Fitting a nanobody to a bacterial xylanase

A tryptophan sat on a target loop beside a helical surface, where a methionine and other hydrophobic residues lay among charged ones. This was the design site on endo-1,4-beta-xylanase A from Peptoniphilus ivorii, possibly a single domain of the enzyme. Every structure and outcome here was computed, and none was measured in a lab.

The target sequence: MKQIRRKIAAALAVLMLLPSAVYAKNFSDIGGHWSAPYVRTLSDMGIVSGYGDGSFRPNGTVSKAEFFAMVNRAAGLRRTYTVTFSDVAPGSWYYREVAKGVKAGYLTPTTGRLHPNQPISRQEAMRILAYMYNMTASPGSLSRFSDANFIAPAARPGVAALVDAGVVSGYGDGRFVPGGSITRGEVAKVFQVLIANYNKPLARTVLDSKIPFGPRDLYE

The starting nanobody: QVQLVESGGGLVQAGGSLKVSCAASGRTLSDDSVAWFRQAPGKEREFVSGIDYKGDTYYADSVKGRFTISRDNTKNTVSLQMDSLKPEDTAVYYCAAGGFFGFFPGREEDFDYWGQGTQVTVSS

Predicted complex (target, then binder):
């Protein structure tokens, strides 16, 4: 209560000193979109940007490679490890980002395919974010979803942790949709909620130098 | 190996136009994210514009509506058309490649390859 009252008083004082144009960081296509407050907050923090046409594209999908780059930049990852995925060429723009994910341990190095240009699934995005925040939980709470059996075993502890923390929820029809493609708006919400609720920047983490090996069903 | 060479800089009067170009060898720019940065005397290098591997474009607020980035895959070049130039646009303009834009603003540390720069001077 006291902290909330102080924040409100400080915000009112700042509003009286600032011109209205300072508040007008608008993307052309987020007005009325449910993700708008999250997108705006992250944009004000310098964590997200829009396109040259002034759009954010909140319903657009995010590729695996794009998601890895977002996580790596938010966490400030710099160190790399050997990349063995057969479809990740050294000349690709995402090669170094994949190498960072392997070093951080959220990607398990194999000789198989990563599918870096495919949309990332909701469950894989959640697994990676839960890993980077060192969040895990018993999967028992997942039984609330009618499609819980389709959540991959490797993703269950991380998805459960984010659900229990209120970071993510299912849809109104009782499904989680673990294989569904995550949208840019959903990513913005999850990132903003994690930053706000855990008071831990993504930038603090590489948890250790070990490289975990997980089930391959998330990659193939 | 990978070389980026900027060209097209020079002296222009305020309100005028200029086009700078970046040619690459050892790397195909059509598969890459390419950015223009600039550095004015006594200032830090700042992001100006970029084009990603998908063809989506990005602009700093200070240049939106005046500058246009484009890619010519047949020449393996990326160009920046600069219109309505102001004295504040005076800087060395650098081409950078091998990076990523995504959600985040164009940051210097996200680009692996850099050109040596081309001087743009806008007279009042």
């Amino acid at each position: 209560m006291k902290q909330i009252r102080r924040k409100i008083a400080a915000a009112l004082a700042v509003l009286m000193l600032l011109p209205s144009a300072v508040y007008a960081k608008n993307f052309s296509d987020i007005g009325g979109h449910w993700s708008a407050p999250y997108v705006r907050t992250l944009s004000d923090m310098g964590i997200v940007s829009g396109y040259g046409d002034g759009s954010f594209r909140p319903n657009g999908t995010v590729s695996k490679a794009e998601f890895f780059a977002m996580v790596n930049r938010a966490a400030g990852l710099r160190r790399t490890y050997t990349v063995t995925f057969s479809d990740v060429a050294p000349g690709s723009w995402y090669y170094r980002e994949v190498a960072k994910g392997v070093k951080a341990g959220y990607l398990t190095p194999t000789t198989g395919r990563l599918h870096p240009n495919q949309p990332i699934s909701r469950q894989e995005a959640m697994r990676i974010l839960a890993y980077m925040y060192n969040m895990t939980a018993s999967p028992g709470s997942l039984s609330r979803f009618s499609d819980a059996n389709f959540i991959a075993p490797a993703a269950r502890p991380g998805v459960a942790a984010l659900v229990d923390a209120g970071v993510v929820s299912g849809y109104g029809d009782g499904r989680f949709v673990p294989g569904g493609s995550i949208t840019r708006g959903e990513v913005a919400k999850v990132f903003q909620v994690l930053i706000a609720n855990y008071n831990k920047p993504l930038a603090r983490t590489v948890l250790d130098s070990k490289i975990p090996f997980g089930p391959r069903d998330l990659y193939e | 190996q990978v070389q980026l060479v900027e060209s097209g800089g020079g002296l222009v009067q305020a309100g005028g136009s200029l086009k700078v170009s970046c040619a690459a060898s050892g790397r195909t720019l059509s598969d890459d994210s390419v950015a223009w940065f600039r550095q004015a005397p006594g200032k830090e290098r700042e992001f100006v514009s970029g084009i990603d591997y998908k063809g989506d474009t990005y602009y700093a607020d200070s240049v939106k509506g005046r500058f246009t980035i484009s890619r010519d895959n047949t020449k393996n070049t990326v160009s920046l058309q600069m219109d309505s130039l102001k004295p504040e646009d005076t800087a060395v303009y650098y081409c950078a490649a091998g990076g990523f834009f995504g959600f985040f603003p164009g940051r210097e540390e996200d680009f692996d390859y850099w050109g040596q720069g081309t001087q743009v001077t806008v007279s009042s």

Numbering runs straight along each chain, without an antibody scheme. At the start, the binder's CDR3 lay across the target's Met70, Arg73 and that tryptophan, Trp93, while CDR2 met target Tyr51, Arg57 and Glu66. Each mutant was made from the working design, the best so far, and compared with it.

E108P replaced a CDR3 glutamate that had no steady contact with the target. The way I see it, this was a predicted gain for binding, and it became the working design. The proline made no steady contact either. Binder Tyr53 settled against target Glu66, while binder Phe100 lost its contacts with Glu66 and Arg73. Proline may have stiffened the loop usefully, but the contacts offered no clear explanation.

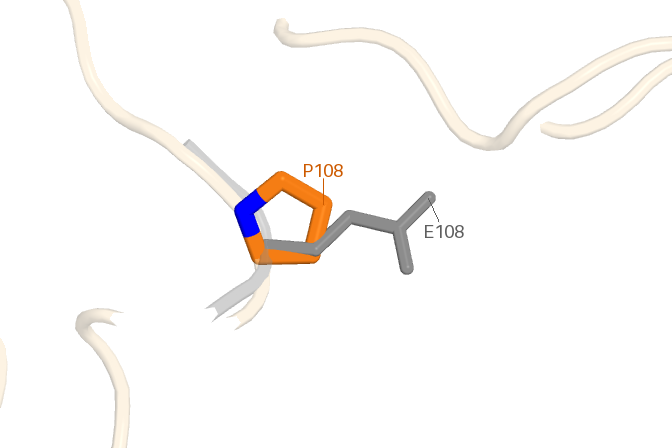
E108P, with the old side chain gray and the new one orange; target residues are blue in these close-ups, though none was near enough to draw here. Dashes in these pictures mark polar contacts in a single prediction; the text goes by what most predictions agree on, which may be fewer bonds.

F100W+P105V+D112Y changed CDR3 in three places. Phe100 had rested on target Ala69 and Trp93, Pro105 had touched target Val48 and Arg73, and Asp112 had formed a salt bridge with target Arg96. The prediction was a probably better binder, and all three were kept. Trp100 extended to target Met70, Val105 added a backbone hydrogen bond with target Ile47, and Tyr112 lay against Arg96. A larger ring offers more surface, and valine has the backbone NH that proline lacks. Either could have helped, but no mutation could be credited alone.

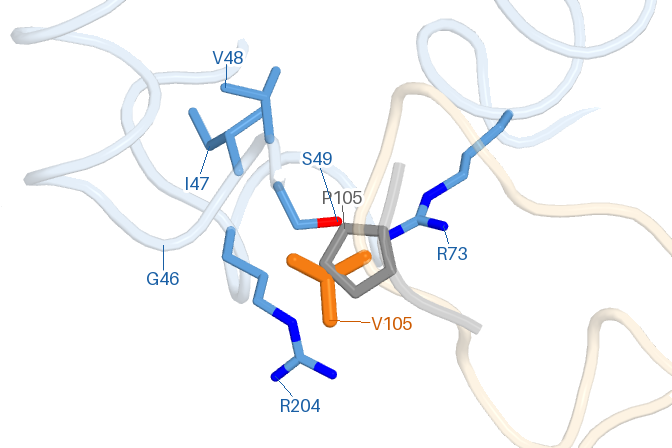
P105V among target Gly46, Ile47, Val48, Ser49 and Arg73.

R27K+F103Y+Y112F came next. In CDR1, Arg27 had grazed target residues Gly91 to Trp93, and in CDR3, Tyr112 had leaned on target Arg96. Phe103 had nestled among target Val48, Phe56, Met70, Arg184, Val187 and Ala188. Given these mutations, the binder was expected to bind far worse, and they were dropped. No reliable pose emerged. A hydroxyl may have been unwelcome in the largely greasy pocket around position 103, though the other mutations could also have been responsible.

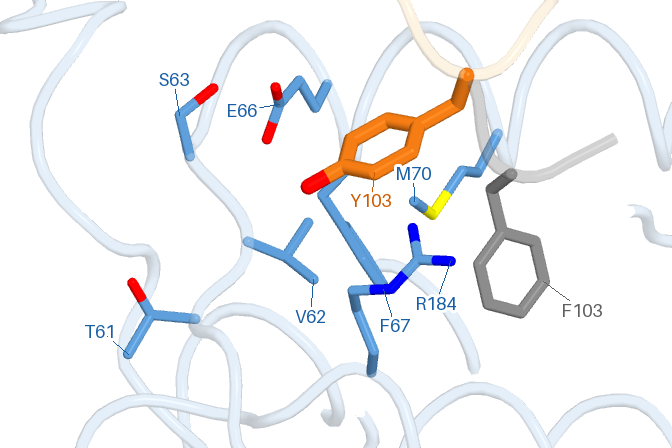
F103Y laid onto the earlier design's pose, near target Ser63, Glu66, Phe67, Met70 and Arg184.

Y59R+Y112R swapped two tyrosines, one in CDR2 against target Gly52 and one in CDR3 against target Arg96. I read the result as a predicted loss for binding, so the working design stood. Arg59 made a backbone hydrogen bond with target Gly50, while Arg112 only brushed the loop from target Pro90 to Ser92. Binder Tyr53 lost its hydrogen bond to target Glu66, and binder Asp61 its salt bridge to target Lys25. Repulsion from Arg96 was one plausible cause.

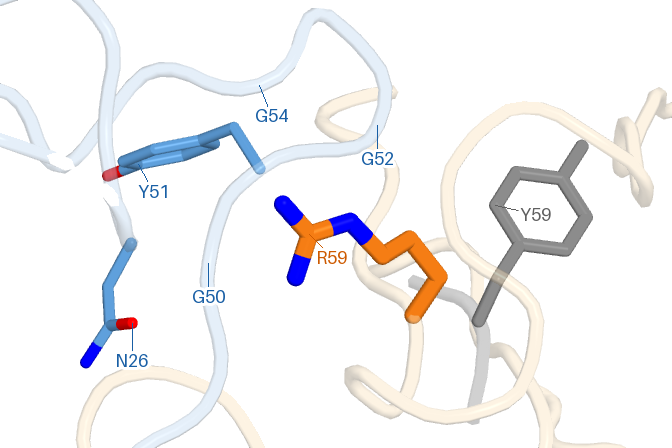
Y59R beside target Gly50, Tyr51, Gly52 and Gly54.

Y58V shrank a CDR2 residue that had pressed against target Tyr51. The modelled verdict was probably a better binder, and the valine was carried forward. It only skimmed target Ser49, Gly50 and Gly52, but hydrogen bonds appeared from binder Gly102 to target Arg184 and from binder Tyr112 to target Glu97. Removing bulk may have let the nanobody seat itself better overall.

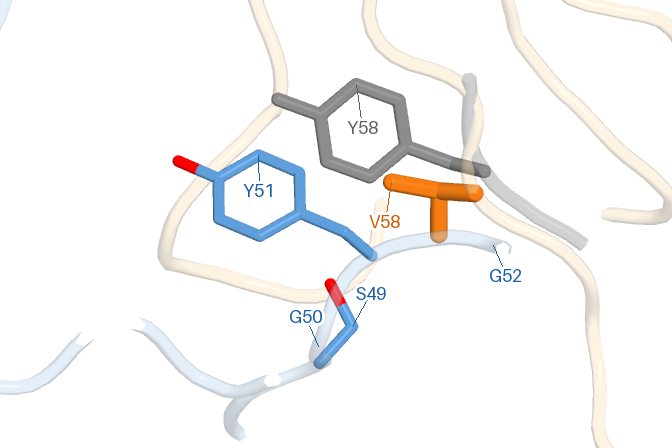
Y58V next to target Ser49, Gly50, Tyr51 and Gly52.

Y53G+G102P altered both CDR2 and CDR3. Tyr53 had hydrogen-bonded to target Glu66 and rested on target Trp93, and Gly102 had bonded to target Arg184 through its backbone. With this pair, predicted binding was far worse, and neither was kept. Gly53 held nothing steadily, while Pro102 kept the Arg184 bond and touched target Tyr51. Binder Trp100 came away from target Glu66, Met70 and Trp93 as binder Phe101 moved onto Glu66, Ala69 and Met70. Losing the tyrosine, constraining the loop, or both could have caused the drop.

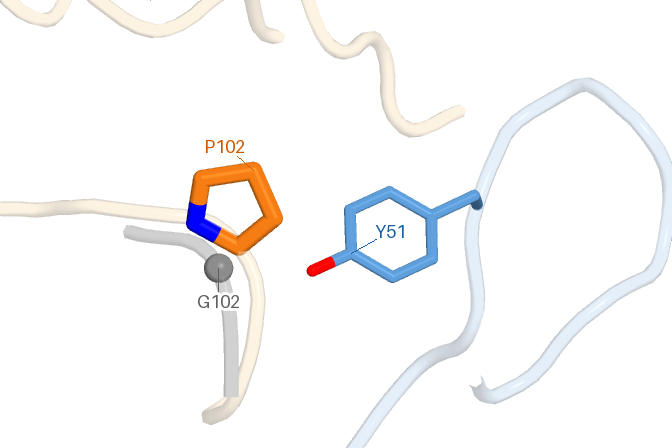
G102P beside target Tyr51.

W100V replaced the CDR3 ring that spanned target Glu66, Ala69, Met70 and Trp93. To my eye this was a large loss in computed binding, and the tryptophan stayed. Valine reached only Ala69 and Trp93, and binder Gly102 and Phe103 both let go of target Arg184. The short side chain apparently covered too little of the patch to steady the loop.

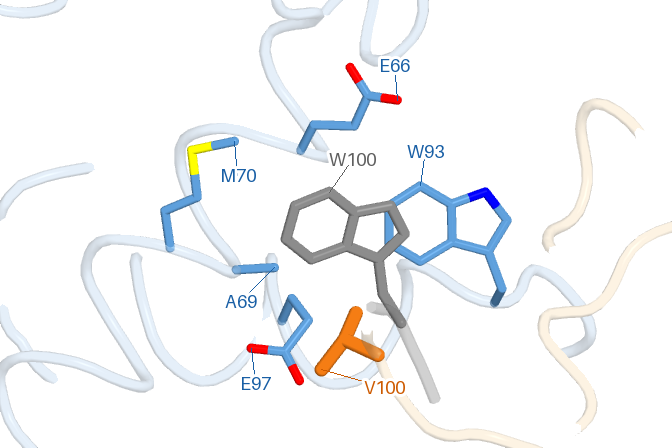
W100V facing target Glu66, Ala69, Met70, Trp93 and Glu97.

D56L changed a CDR2 aspartate that lay on target Tyr51 and formed a salt bridge with target Arg57. The prediction marked it as probably a far worse binder, and it was discarded. Leucine still touched Tyr51 but had no charge to offer Arg57, and binder Tyr112 lost its bond to target Glu97. The charge pair seemed to matter more than added hydrophobic surface.

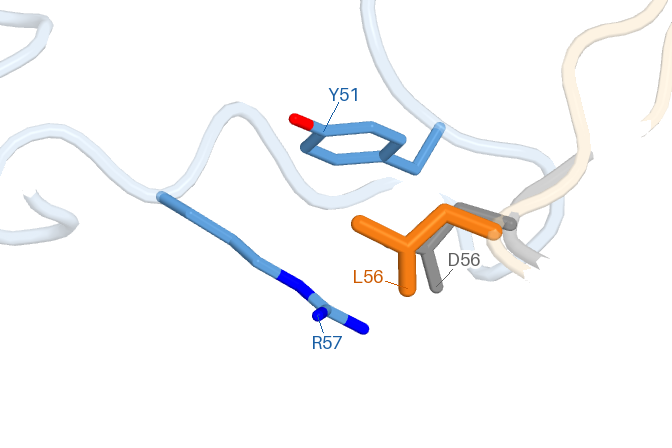
D56L with target Tyr51 and Arg57.

G102W+V105T returned to CDR3. Gly102 had its backbone bond to target Arg184, while Val105 lay along target Ile47, Val48 and Ser49, with backbone bonds to Ile47 and Arg73. So mutated, the nanobody was expected to bind far worse, and the pair was set aside. Trp102 gave up Arg184 for target Glu66, Met70 and Trp93, and binder Trp100 shifted toward target Arg73 and Glu97. Thr105 kept the backbone bonds and added a hydrogen bond to target Gly46, but lost the packing. Crowding between the tryptophans or the loss of valine's nonpolar contact might have been to blame.

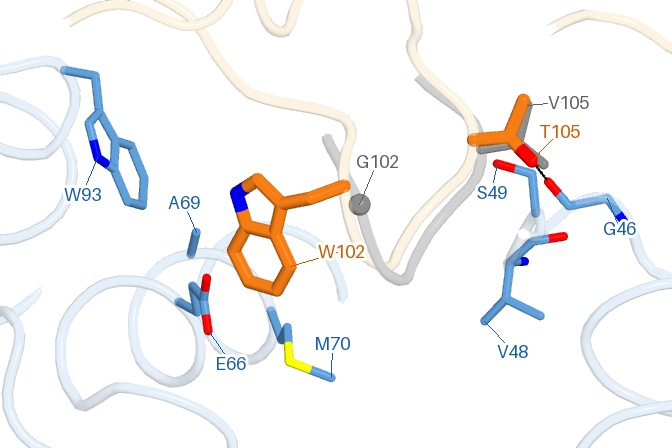
G102W+V105T with target Gly46, Val48, Ser49, Glu66, Met70 and Trp93.

F104M replaced a CDR3 ring set against target Ile47, Met70, Arg73 and Phe191. As I see it, this was a large predicted loss, and the working design was unchanged. Methionine retained only Met70 and Arg73, and binder Phe103 slipped off target Ala188. A slim, flexible chain probably could not fill the space as a flat ring did.

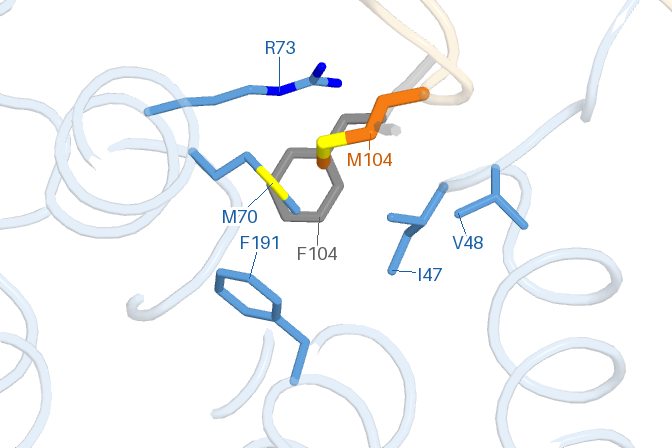
F104M among target Ile47, Val48, Met70, Arg73 and Phe191.

W100L put leucine where tryptophan had covered target Glu66, Ala69, Met70 and Trp93. The computed verdict was probably a far worse binder, and it was not adopted. The complex had no dependable pose to inspect. Together with the valine result, this suggested that being hydrophobic was not enough here, and that a broad ring mattered.

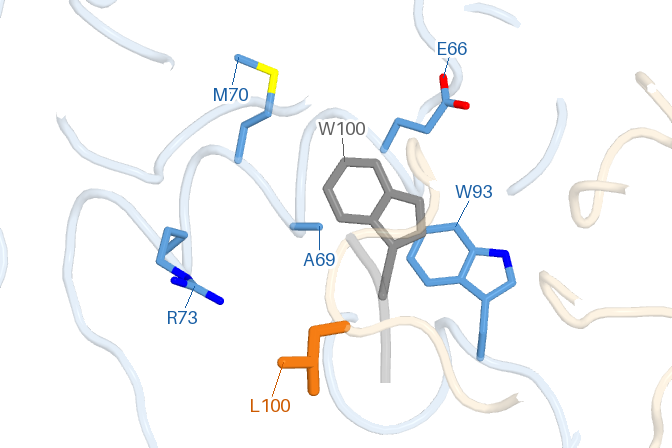
W100L near target Glu66, Ala69, Met70, Arg73 and Trp93.

K54R exchanged the CDR2 lysine that formed a salt bridge with target Glu66. Given arginine, the binder was predicted to bind worse, so lysine remained. The salt bridge survived, but binder Trp100 lost contact with Glu66, and binder Tyr112 its bond to target Glu97. The bulkier charged group may have nudged the interface out of place.

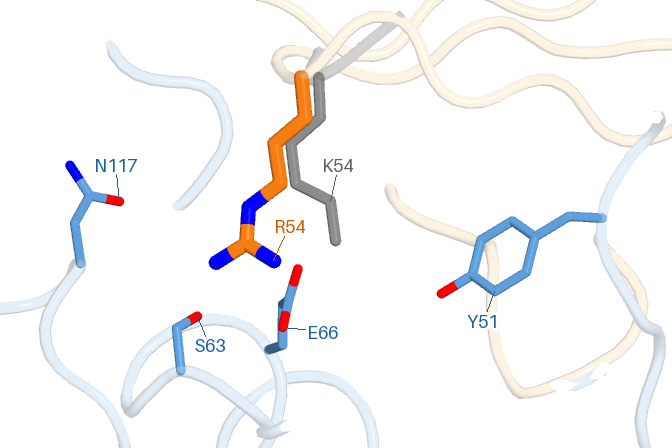
K54R near target Tyr51, Ser63 and Glu66.

D31L+G106P changed a CDR1 aspartate with no steady target contact and a CDR3 glycine that grazed target Arg73. I read this as a gain in predicted binding, and both joined the working design. Leu31 just reached target Trp93, and Pro106 still only grazed Arg73. Binder Gly99 gained a backbone bond with Trp93, binder Arg27 bonded to target Ser92, and binder Tyr53 packed against target Glu66. Meanwhile, binder Trp100 lost its packing on Glu66, Met70 and Trp93. The benefit looked indirect, perhaps from reshaped loops, and could not be assigned to either mutation.

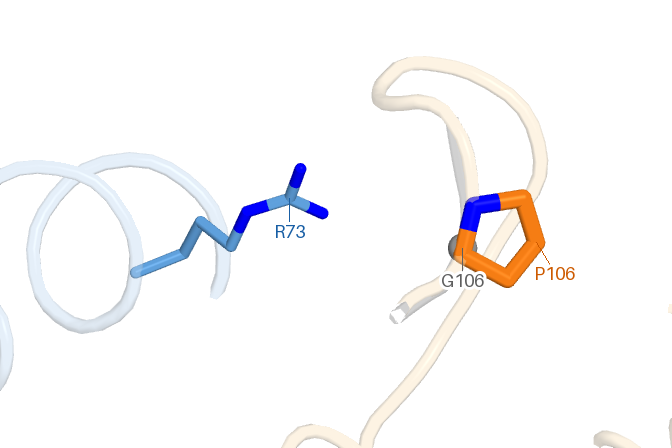
G106P beside target Arg73.

Y59F+F103D changed the CDR2 tyrosine on target Gly52 and the CDR3 phenylalanine in the pocket lined by target Val48, Phe56, Met70 and Val187. The prediction was probably a far worse binder, and both were rejected. No trustworthy pose was found. Burying a carboxylate among hydrophobic residues was the likelier problem, even with target Arg184 nearby, although Y59F was not tested alone.

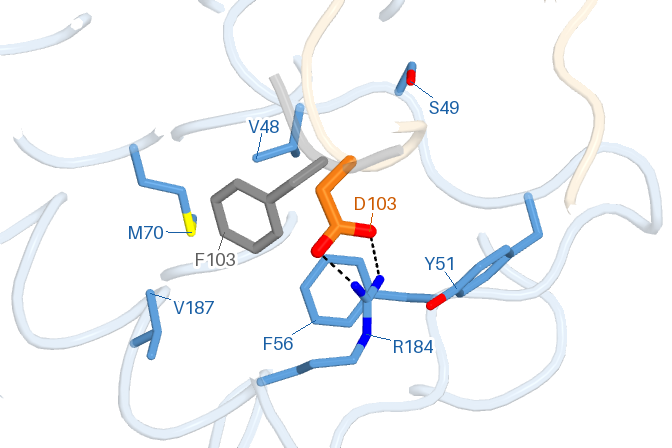
F103D with target Val48, Phe56, Met70, Arg184 and Val187.

The best design overall carried D31L+Y58V+F100W+P105V+G106P+E108P+D112Y. It had a confidently modelled interface and was predicted to bind far better than the starting nanobody.

Its sequence: QVQLVESGGGLVQAGGSLKVSCAASGRTLSLDSVAWFRQAPGKEREFVSGIDYKGDTVYADSVKGRFTISRDNTKNTVSLQMDSLKPEDTAVYYCAAGGWFGFFVPRPEDFYYWGQGTQVTVSS

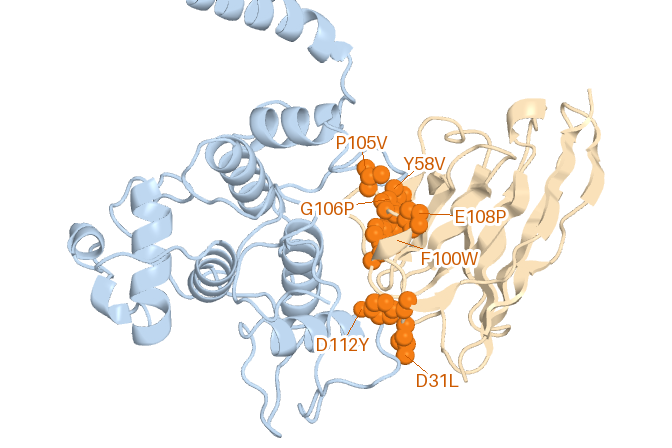
The whole final complex, with the target pale blue, the binder pale orange and side chains that differ from the start as orange spheres.

For this target, the predictions favored an aromatic CDR3. Binder Phe103 filled the pocket around target Val48, Phe56 and Val187, and binder Phe104 covered target Ile47, Met70 and Phe191. Binder position 100 did far better with tryptophan than with valine or leucine, although binder Phe101 ended up covering the patch at target Met70 and Trp93. The favored design also had glycine at binder position 102, valine at 105 pairing with the target backbone, tyrosine at 112 against target Arg96 and Glu97, and prolines at 106 and 108.

In CDR2, the predictions favored binder Asp56 opposite target Arg57, binder Lys54 and Tyr53 at target Glu66, and valine over tyrosine at 58. They argued against trading the CDR3 rings for aliphatic chains, neutralizing Asp56 or enlarging Lys54. Polar groups at binder position 103, bulk or rigidity at 102 and positive charge at 112 also looked worth avoiding, though each was tried only alongside other mutations.